# Edits to a minibinder for a non-heme iron oxygenase ferredoxin subunit

The target is a non-heme iron oxygenase ferredoxin subunit from Alphaproteobacteria.

Target sequence: MWVKVLDSSELADGEMAGAQVGELAFALFRVDGAVFATSNICTHQYALMTDGYFDGALIECPLHQALFDVKTGAVIEGPTDKALTCFPAEEREDGIYVRLD

Starting binder sequence: RRLSRRERREFYRHLREFRRQVRDLYEEFYERNGGNEPISPDDMTPEQREEFRRVHREIRRIKREFRRIRRRYFGR

In silico complex, binder last:
Amino acid sequence: MWVKVLDSSELADGEMAGAQVGELAFALFRVDGAVFATSNICTHQYALMTDGYFDGALIECPLHQALFDVKTGAVIEGPTDKALTCFPAEEREDGIYVRLD
Amino acid sequence: RRLSRRERREFYRHLREFRRQVRDLYEEFYERNGGNEPISPDDMTPEQREEFRRVHREIRRIKREFRRIRRRYFGR
């Protein structure tokens, strides 16, 4: 099931934005024109990833600086060893969509 | 984007301050509501969720200021 999470104008290249659908919190990233989506909840402790620092490729959790690749969710640097959950994301004429399930 | 050595030093000072401000607000929230133990989203009471929303409004203000600063150095 695909749901719209952002307008395209809400996500500039090299930037990130948070989105909420029901109880699910998403972090959206644009890298070289392509969109990527992860959970917005850090896997170490509850903190929103979009409150951290995004350098254009890696997202840093604001609490203990766990560092993740935004395309794959892979842990680059601890303290956690759990990857961020990634969701298929696609940009359409009327916005950015994420696939749930 | 390529920064001069001076620009890089200035930007990283702002980044350190941004990191500190946001971390301090998260840590203060946890100290009031569970000490240094992590609070799972599933474990928050409605009152704690509301408190977090108030804290997050302040975090959003800090993020807006940092975005303005970052734009000075990177145009985004």

All structures and binding outcomes here are predictions from modelled interfaces, not measurements.

Mutant 1. The edit Y to W at position 26, in the binder's first helix, is likely to be strongly detrimental to binding relative to the starting design. Y26 lies against target A47, D51 and P62 and forms hydrogen bonds with D51 and the backbone of L48. With W26, no reliable bound structure emerges. The larger indole lacks the hydroxyl and probably cannot reproduce this fit, so Y26 stays.

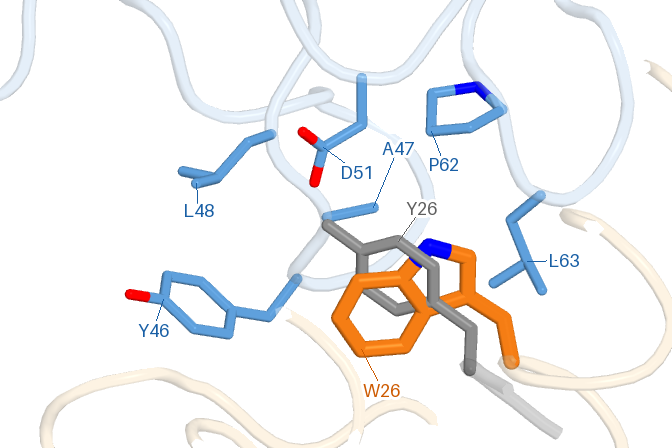
Y to W at binder position 26, with the old side chain in gray, the new one in orange, and target Y46, A47, L48, D51, P62 and L63 in blue. Dashes in these pictures mark polar contacts in a single prediction; only those that persist from model to model count as bonds in the text.

Mutant 2. The predicted effect of P to I at position 38, in the loop between the binder's helices, is an improvement on the starting design. P38 rests against target Q45, whereas I38 contacts target Y46 and forms a backbone-to-backbone hydrogen bond with it. Proline has no amide hydrogen, so replacing it may free the loop to pair with the target's backbone while adding a nonpolar contact. The edit is carried forward.

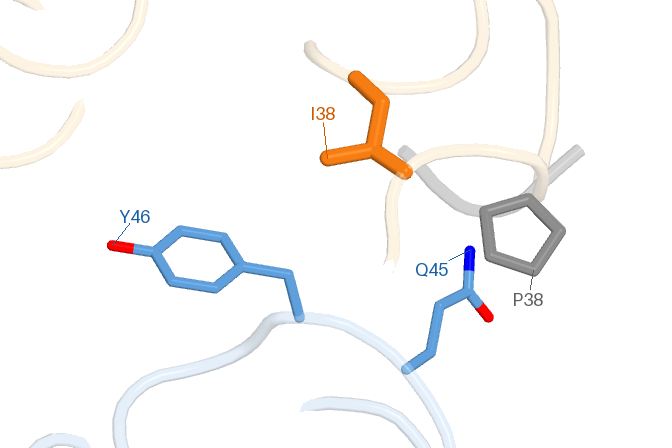
P to I at binder position 38, with target Q45 and Y46.

Mutant 3. If F to M at position 52, in the second helix, is tested, it should come out ahead of the best design so far. Both side chains touch target Y46, but their neighbours change. Binder H56 gains contact with Y46 while losing its hydrogen bond to target D51, and binder V22 now meets target P62. The flexible methionine may let the surrounding residues settle more closely. M52 is kept.

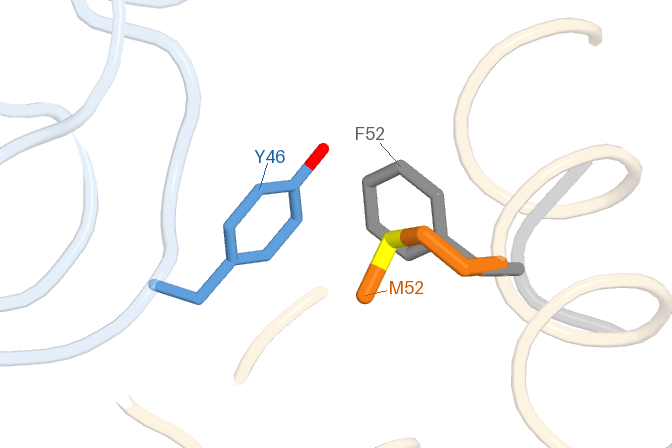
F to M at binder position 52, with target Y46.

Mutant 4. The edit H to L at position 56, in the second helix, is likely to be detrimental to binding relative to the best design so far. H56 touches both Y46 and L48 of the target, while L56 reaches only L48. New contacts from binder R19 to target Y53 and binder R70 to target E15 do not compensate. The flat imidazole seems better shaped to bridge the two residues, and H56 is retained.

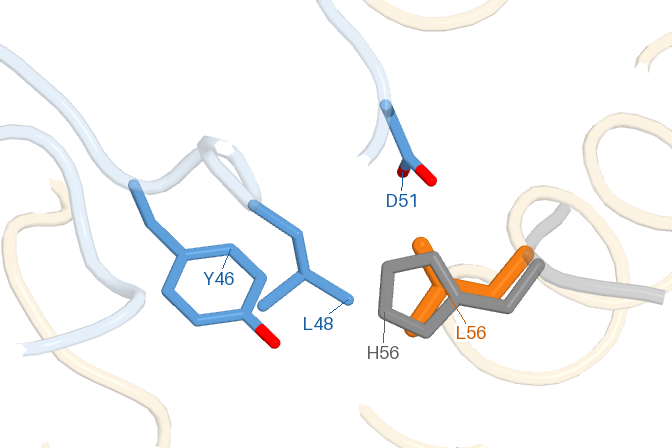
H to L at binder position 56, with target Y46, L48 and D51.

Mutant 5. The predicted effect of combining R to Y at position 19, Y to L at position 30 and R to K at position 70 is a large reduction in binding against the best design so far. In the first helix, Y19 gives up a salt bridge with target E60 for a hydrogen bond to it and contacts with G52, Y53 and P62. L30 still touches target Q45 but loses L63 and the hydrogen bond to the Y46 backbone. In the second helix, K70 forms a salt bridge with target E15. The lost polar interactions may outweigh these gains, though no single edit can be blamed. All three are dropped.

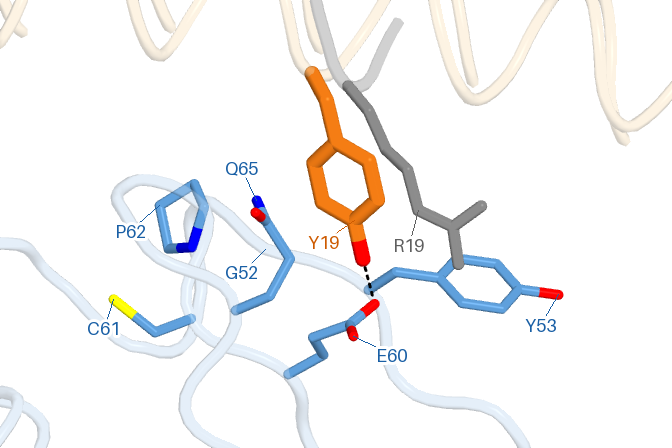
R to Y at binder position 19, with target G52, Y53, E60, C61, P62 and Q65.

Mutant 6. If S to F at position 40, in the binder's loop, is tested, it should come out about level with the best design so far. Both residues only graze target Y46, so the added ring appears to find little surface to cover. The salt bridge from binder R70 to target E15 appears again, without evident benefit. S40 stays.

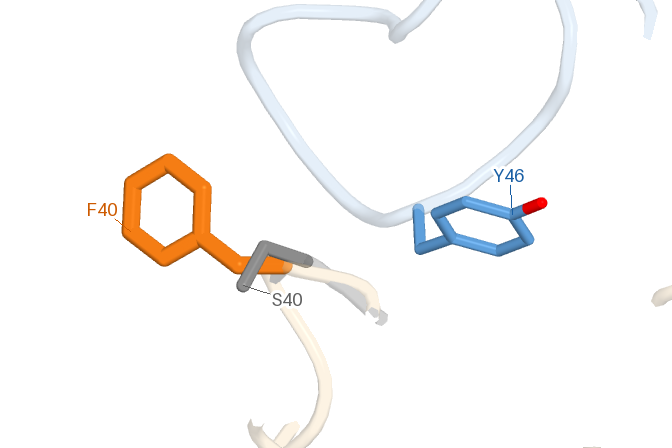
S to F at binder position 40, with target Y46.

Mutant 7. The edit Y to S at position 30 is likely to weaken binding relative to the best design so far. Y30 lies against target Q45 and L63 and hydrogen-bonds to the Y46 backbone. S30 makes only a hydrogen bond to Q45, although binder Y26 picks up contact with L63. Serine is probably too short to reach the Y46 backbone or fill the space, and the edit is discarded.

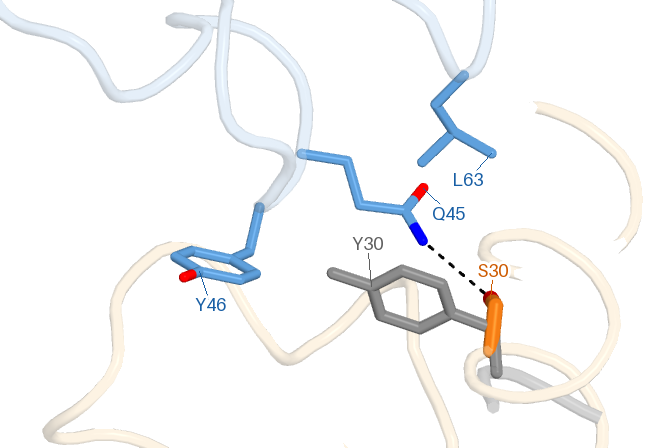
Y to S at binder position 30, with target Q45, Y46 and L63.

Mutant 8. The predicted effect of Y to R at position 26 is a large reduction in binding against the best design so far. Arginine could in principle pair with target D51, yet the model cannot place this binder with confidence. Together with mutant 1, this suggests that the site needs tyrosine's particular combination of a compact ring and a well-placed hydroxyl. Y26 remains.

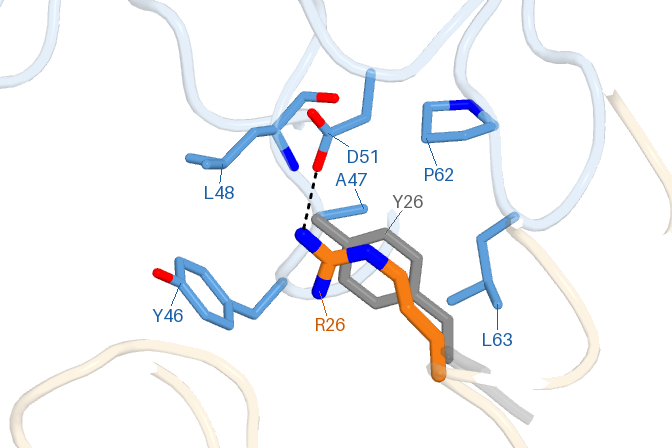
Y to R at binder position 26, with target Y46, A47, L48, D51, P62 and L63.

Mutant 9. If R to N at position 19, Y to L at position 26 and H to V at position 56 are tested together, they should come out far behind the best design so far. No dependable complex is obtained. The edits remove the charge that pairs with target E60, the hydroxyl near D51 and L48, and the ring against Y46. Losing Y26 might be enough, given mutants 1 and 8, but the effects cannot be separated. None is kept.

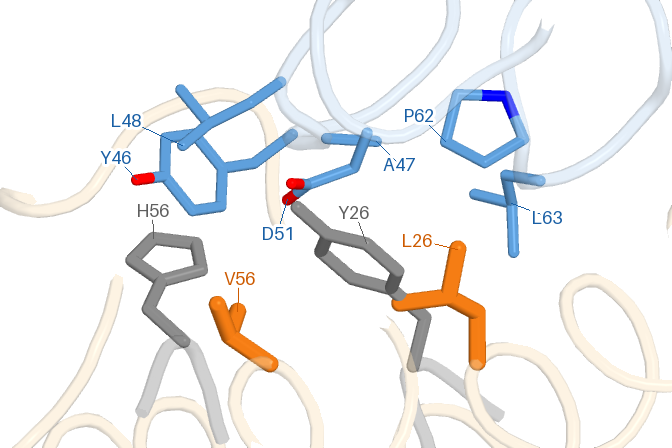
Y to L at binder position 26 and H to V at position 56, with target Y46, A47, L48, D51, P62 and L63.

Mutant 10. The edit Y to H at position 30 is likely to be neutral for binding relative to the best design so far. H30 preserves the hydrogen bond to the target's Y46 backbone and the contact with L63, and it leans on Y46 instead of Q45. Binder Y26 and E27 also gain contacts. A smaller ring that can donate a hydrogen bond thus appears to be an adequate substitute, but Y30 is retained.

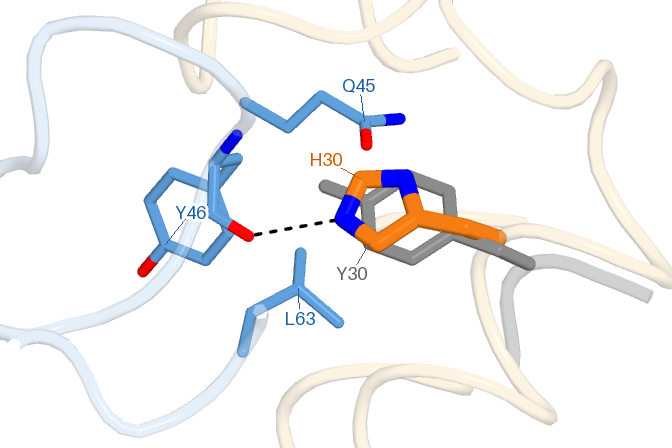
Y to H at binder position 30, with target Q45, Y46 and L63.

Mutant 11. The predicted effect of E to V at position 27, in the first helix, is neutral against the best design so far. Either side chain only brushes target L63, which suggests that the position is too peripheral for a nonpolar replacement to help. E27 stays.

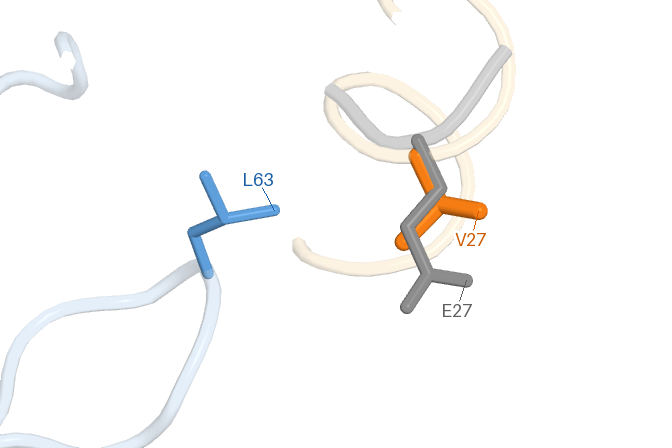
E to V at binder position 27, with target L63.

Mutant 12. If I to V at position 39, in the loop, is tested, it should come out about level with the best design so far. I39 makes only marginal contact with target I41, H44, Q45 and Y46, and V39 does the same without Q45. The missing methyl group probably contributes little. The edit is not adopted.

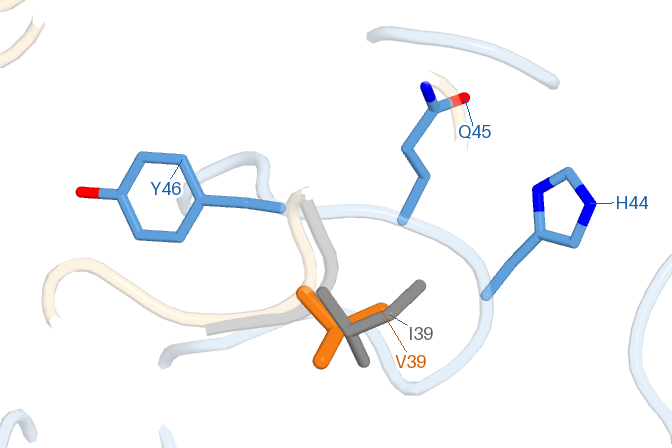
I to V at binder position 39, with target H44, Q45 and Y46.

Mutant 13. The edits F to W at position 11, E to I at position 37 and I to H at position 39 are together likely to be beneficial for binding relative to the best design so far. In the first helix, W11 skims target Y53, as F11 does. In the loop, position 37 has no consistent target contact before or after, and H39 stays at the fringe of target I41, H44 and Y46. The R70 salt bridge to target E15 forms, but it also forms in neutral and weaker mutants. The contacts do not explain the gain, and no one edit can be credited. All three are carried forward.

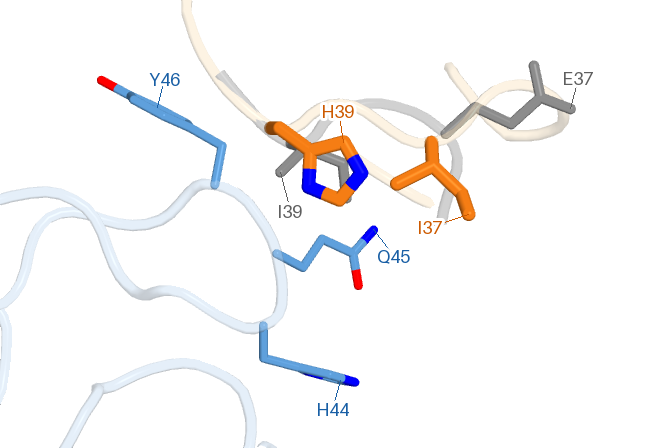
I to H at binder position 39 and E to I at position 37, with target H44, Q45 and Y46.

Mutant 14. The predicted effect of combining L to I at position 15, R to F at position 19 and H to D at position 56 is a large reduction in binding against the best design so far. In the first helix, I15 loses the contact that L15 makes with target Y53, and F19 trades the E60 salt bridge for contact with target G52 and Y53. D56 gives up target Y46 and L48 and puts a negative charge near D51. Binder F66 also leaves Y53. Lost packing and unfavorable electrostatics may both contribute, and the set is discarded.

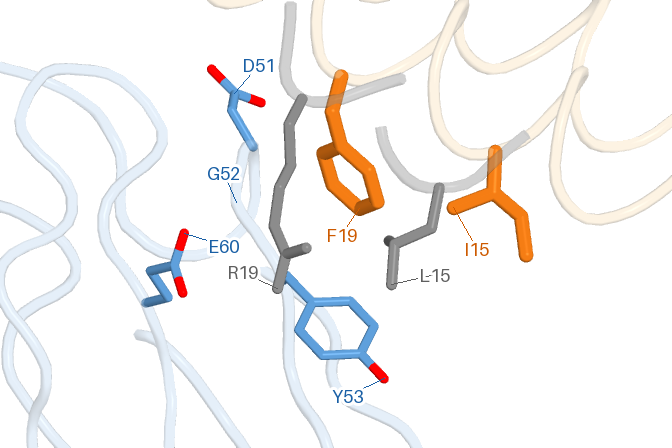
R to F at binder position 19 and L to I at position 15, with target D51, G52, Y53 and E60.

Mutant 15. If R to K at position 76, the binder's C-terminus, is tested, it should come out about level with the best design so far. R76 has only glancing contact with target D13 and E15, and K76 with E15 alone. The charge is conserved and the contact is loose, which probably explains the tolerance. R76 stays.

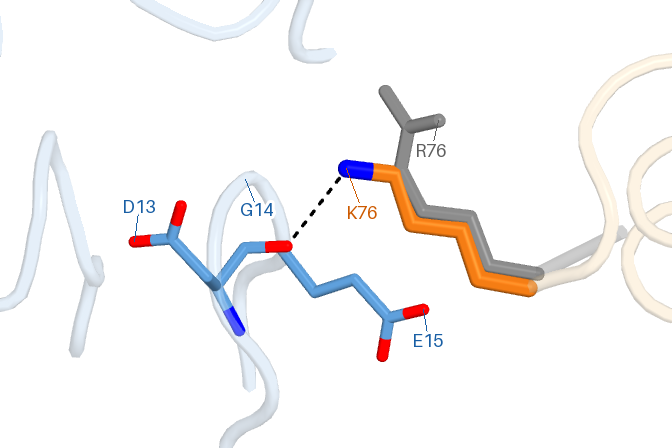
R to K at binder position 76, with target D13, G14 and E15.

Mutant 16. The edit Y to W at position 30 is likely to be detrimental to binding relative to the best design so far. W30 covers target Q45, Y46 and L63 but loses the hydrogen bond to the Y46 backbone. Tyrosine and histidine make this bond, while serine and tryptophan do not and fare worse, so it appears to matter more than bulk. Y30 is kept.

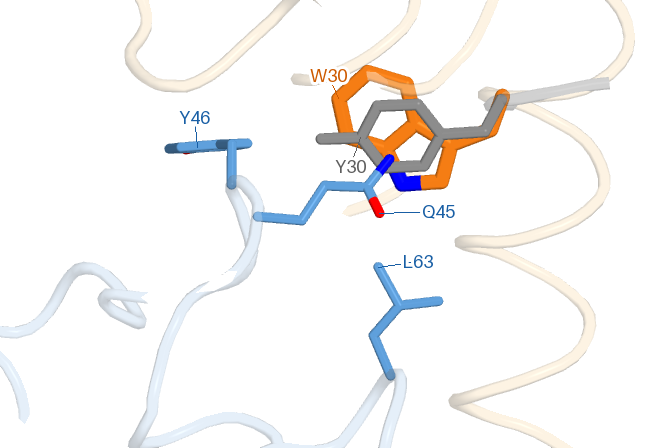
Y to W at binder position 30, with target Q45, Y46 and L63.

The best design overall is mutant 13, which carries W11, I37, I38, H39 and M52. It has a confidently modelled interface and is predicted to bind far better than the starting design.

Final binder sequence: RRLSRRERREWYRHLREFRRQVRDLYEEFYERNGGNIIHSPDDMTPEQREEMRRVHREIRRIKREFRRIRRRYFGR

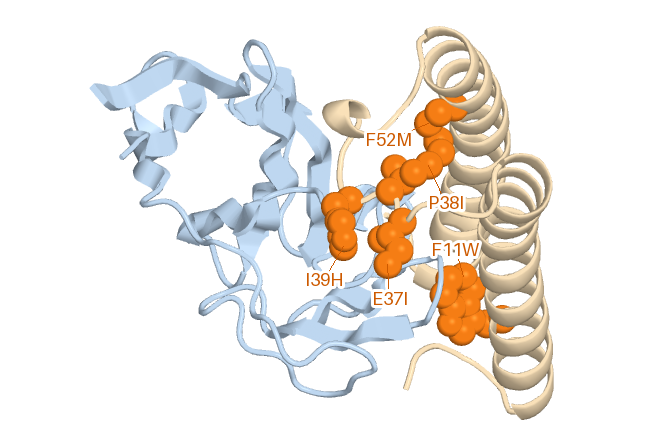
The final complex, with the target in pale blue, the binder in pale orange and the side chains that differ from the start as orange spheres.

The predictions favor a binder anchored by tyrosine at position 26, with its ring against target A47, D51 and P62 and hydrogen bonds to D51 and the L48 backbone. They also favor surrounding target Y46. Its backbone pairs with a tyrosine or histidine at binder position 30 and with the main chain at position 38, where isoleucine outperforms proline. Flexible M52 and the H56 ring add packing against the same residue.

Around this core, the favored design matches target acids with basic side chains: R19 with E60, and the untested K63 with D51. Binder L15 and F66 supply nonpolar contact with target Y53. Positions 27, 39, 40 and 76 tolerate the single edits tried, while W11, I37 and H39 are supported only as a group.

The predictions argue against replacing Y26, giving up the backbone hydrogen bond at position 30, or putting leucine at position 56. Removing the charge at position 19 and placing an acid near target D51 also look unfavorable, although that evidence comes only from combined edits.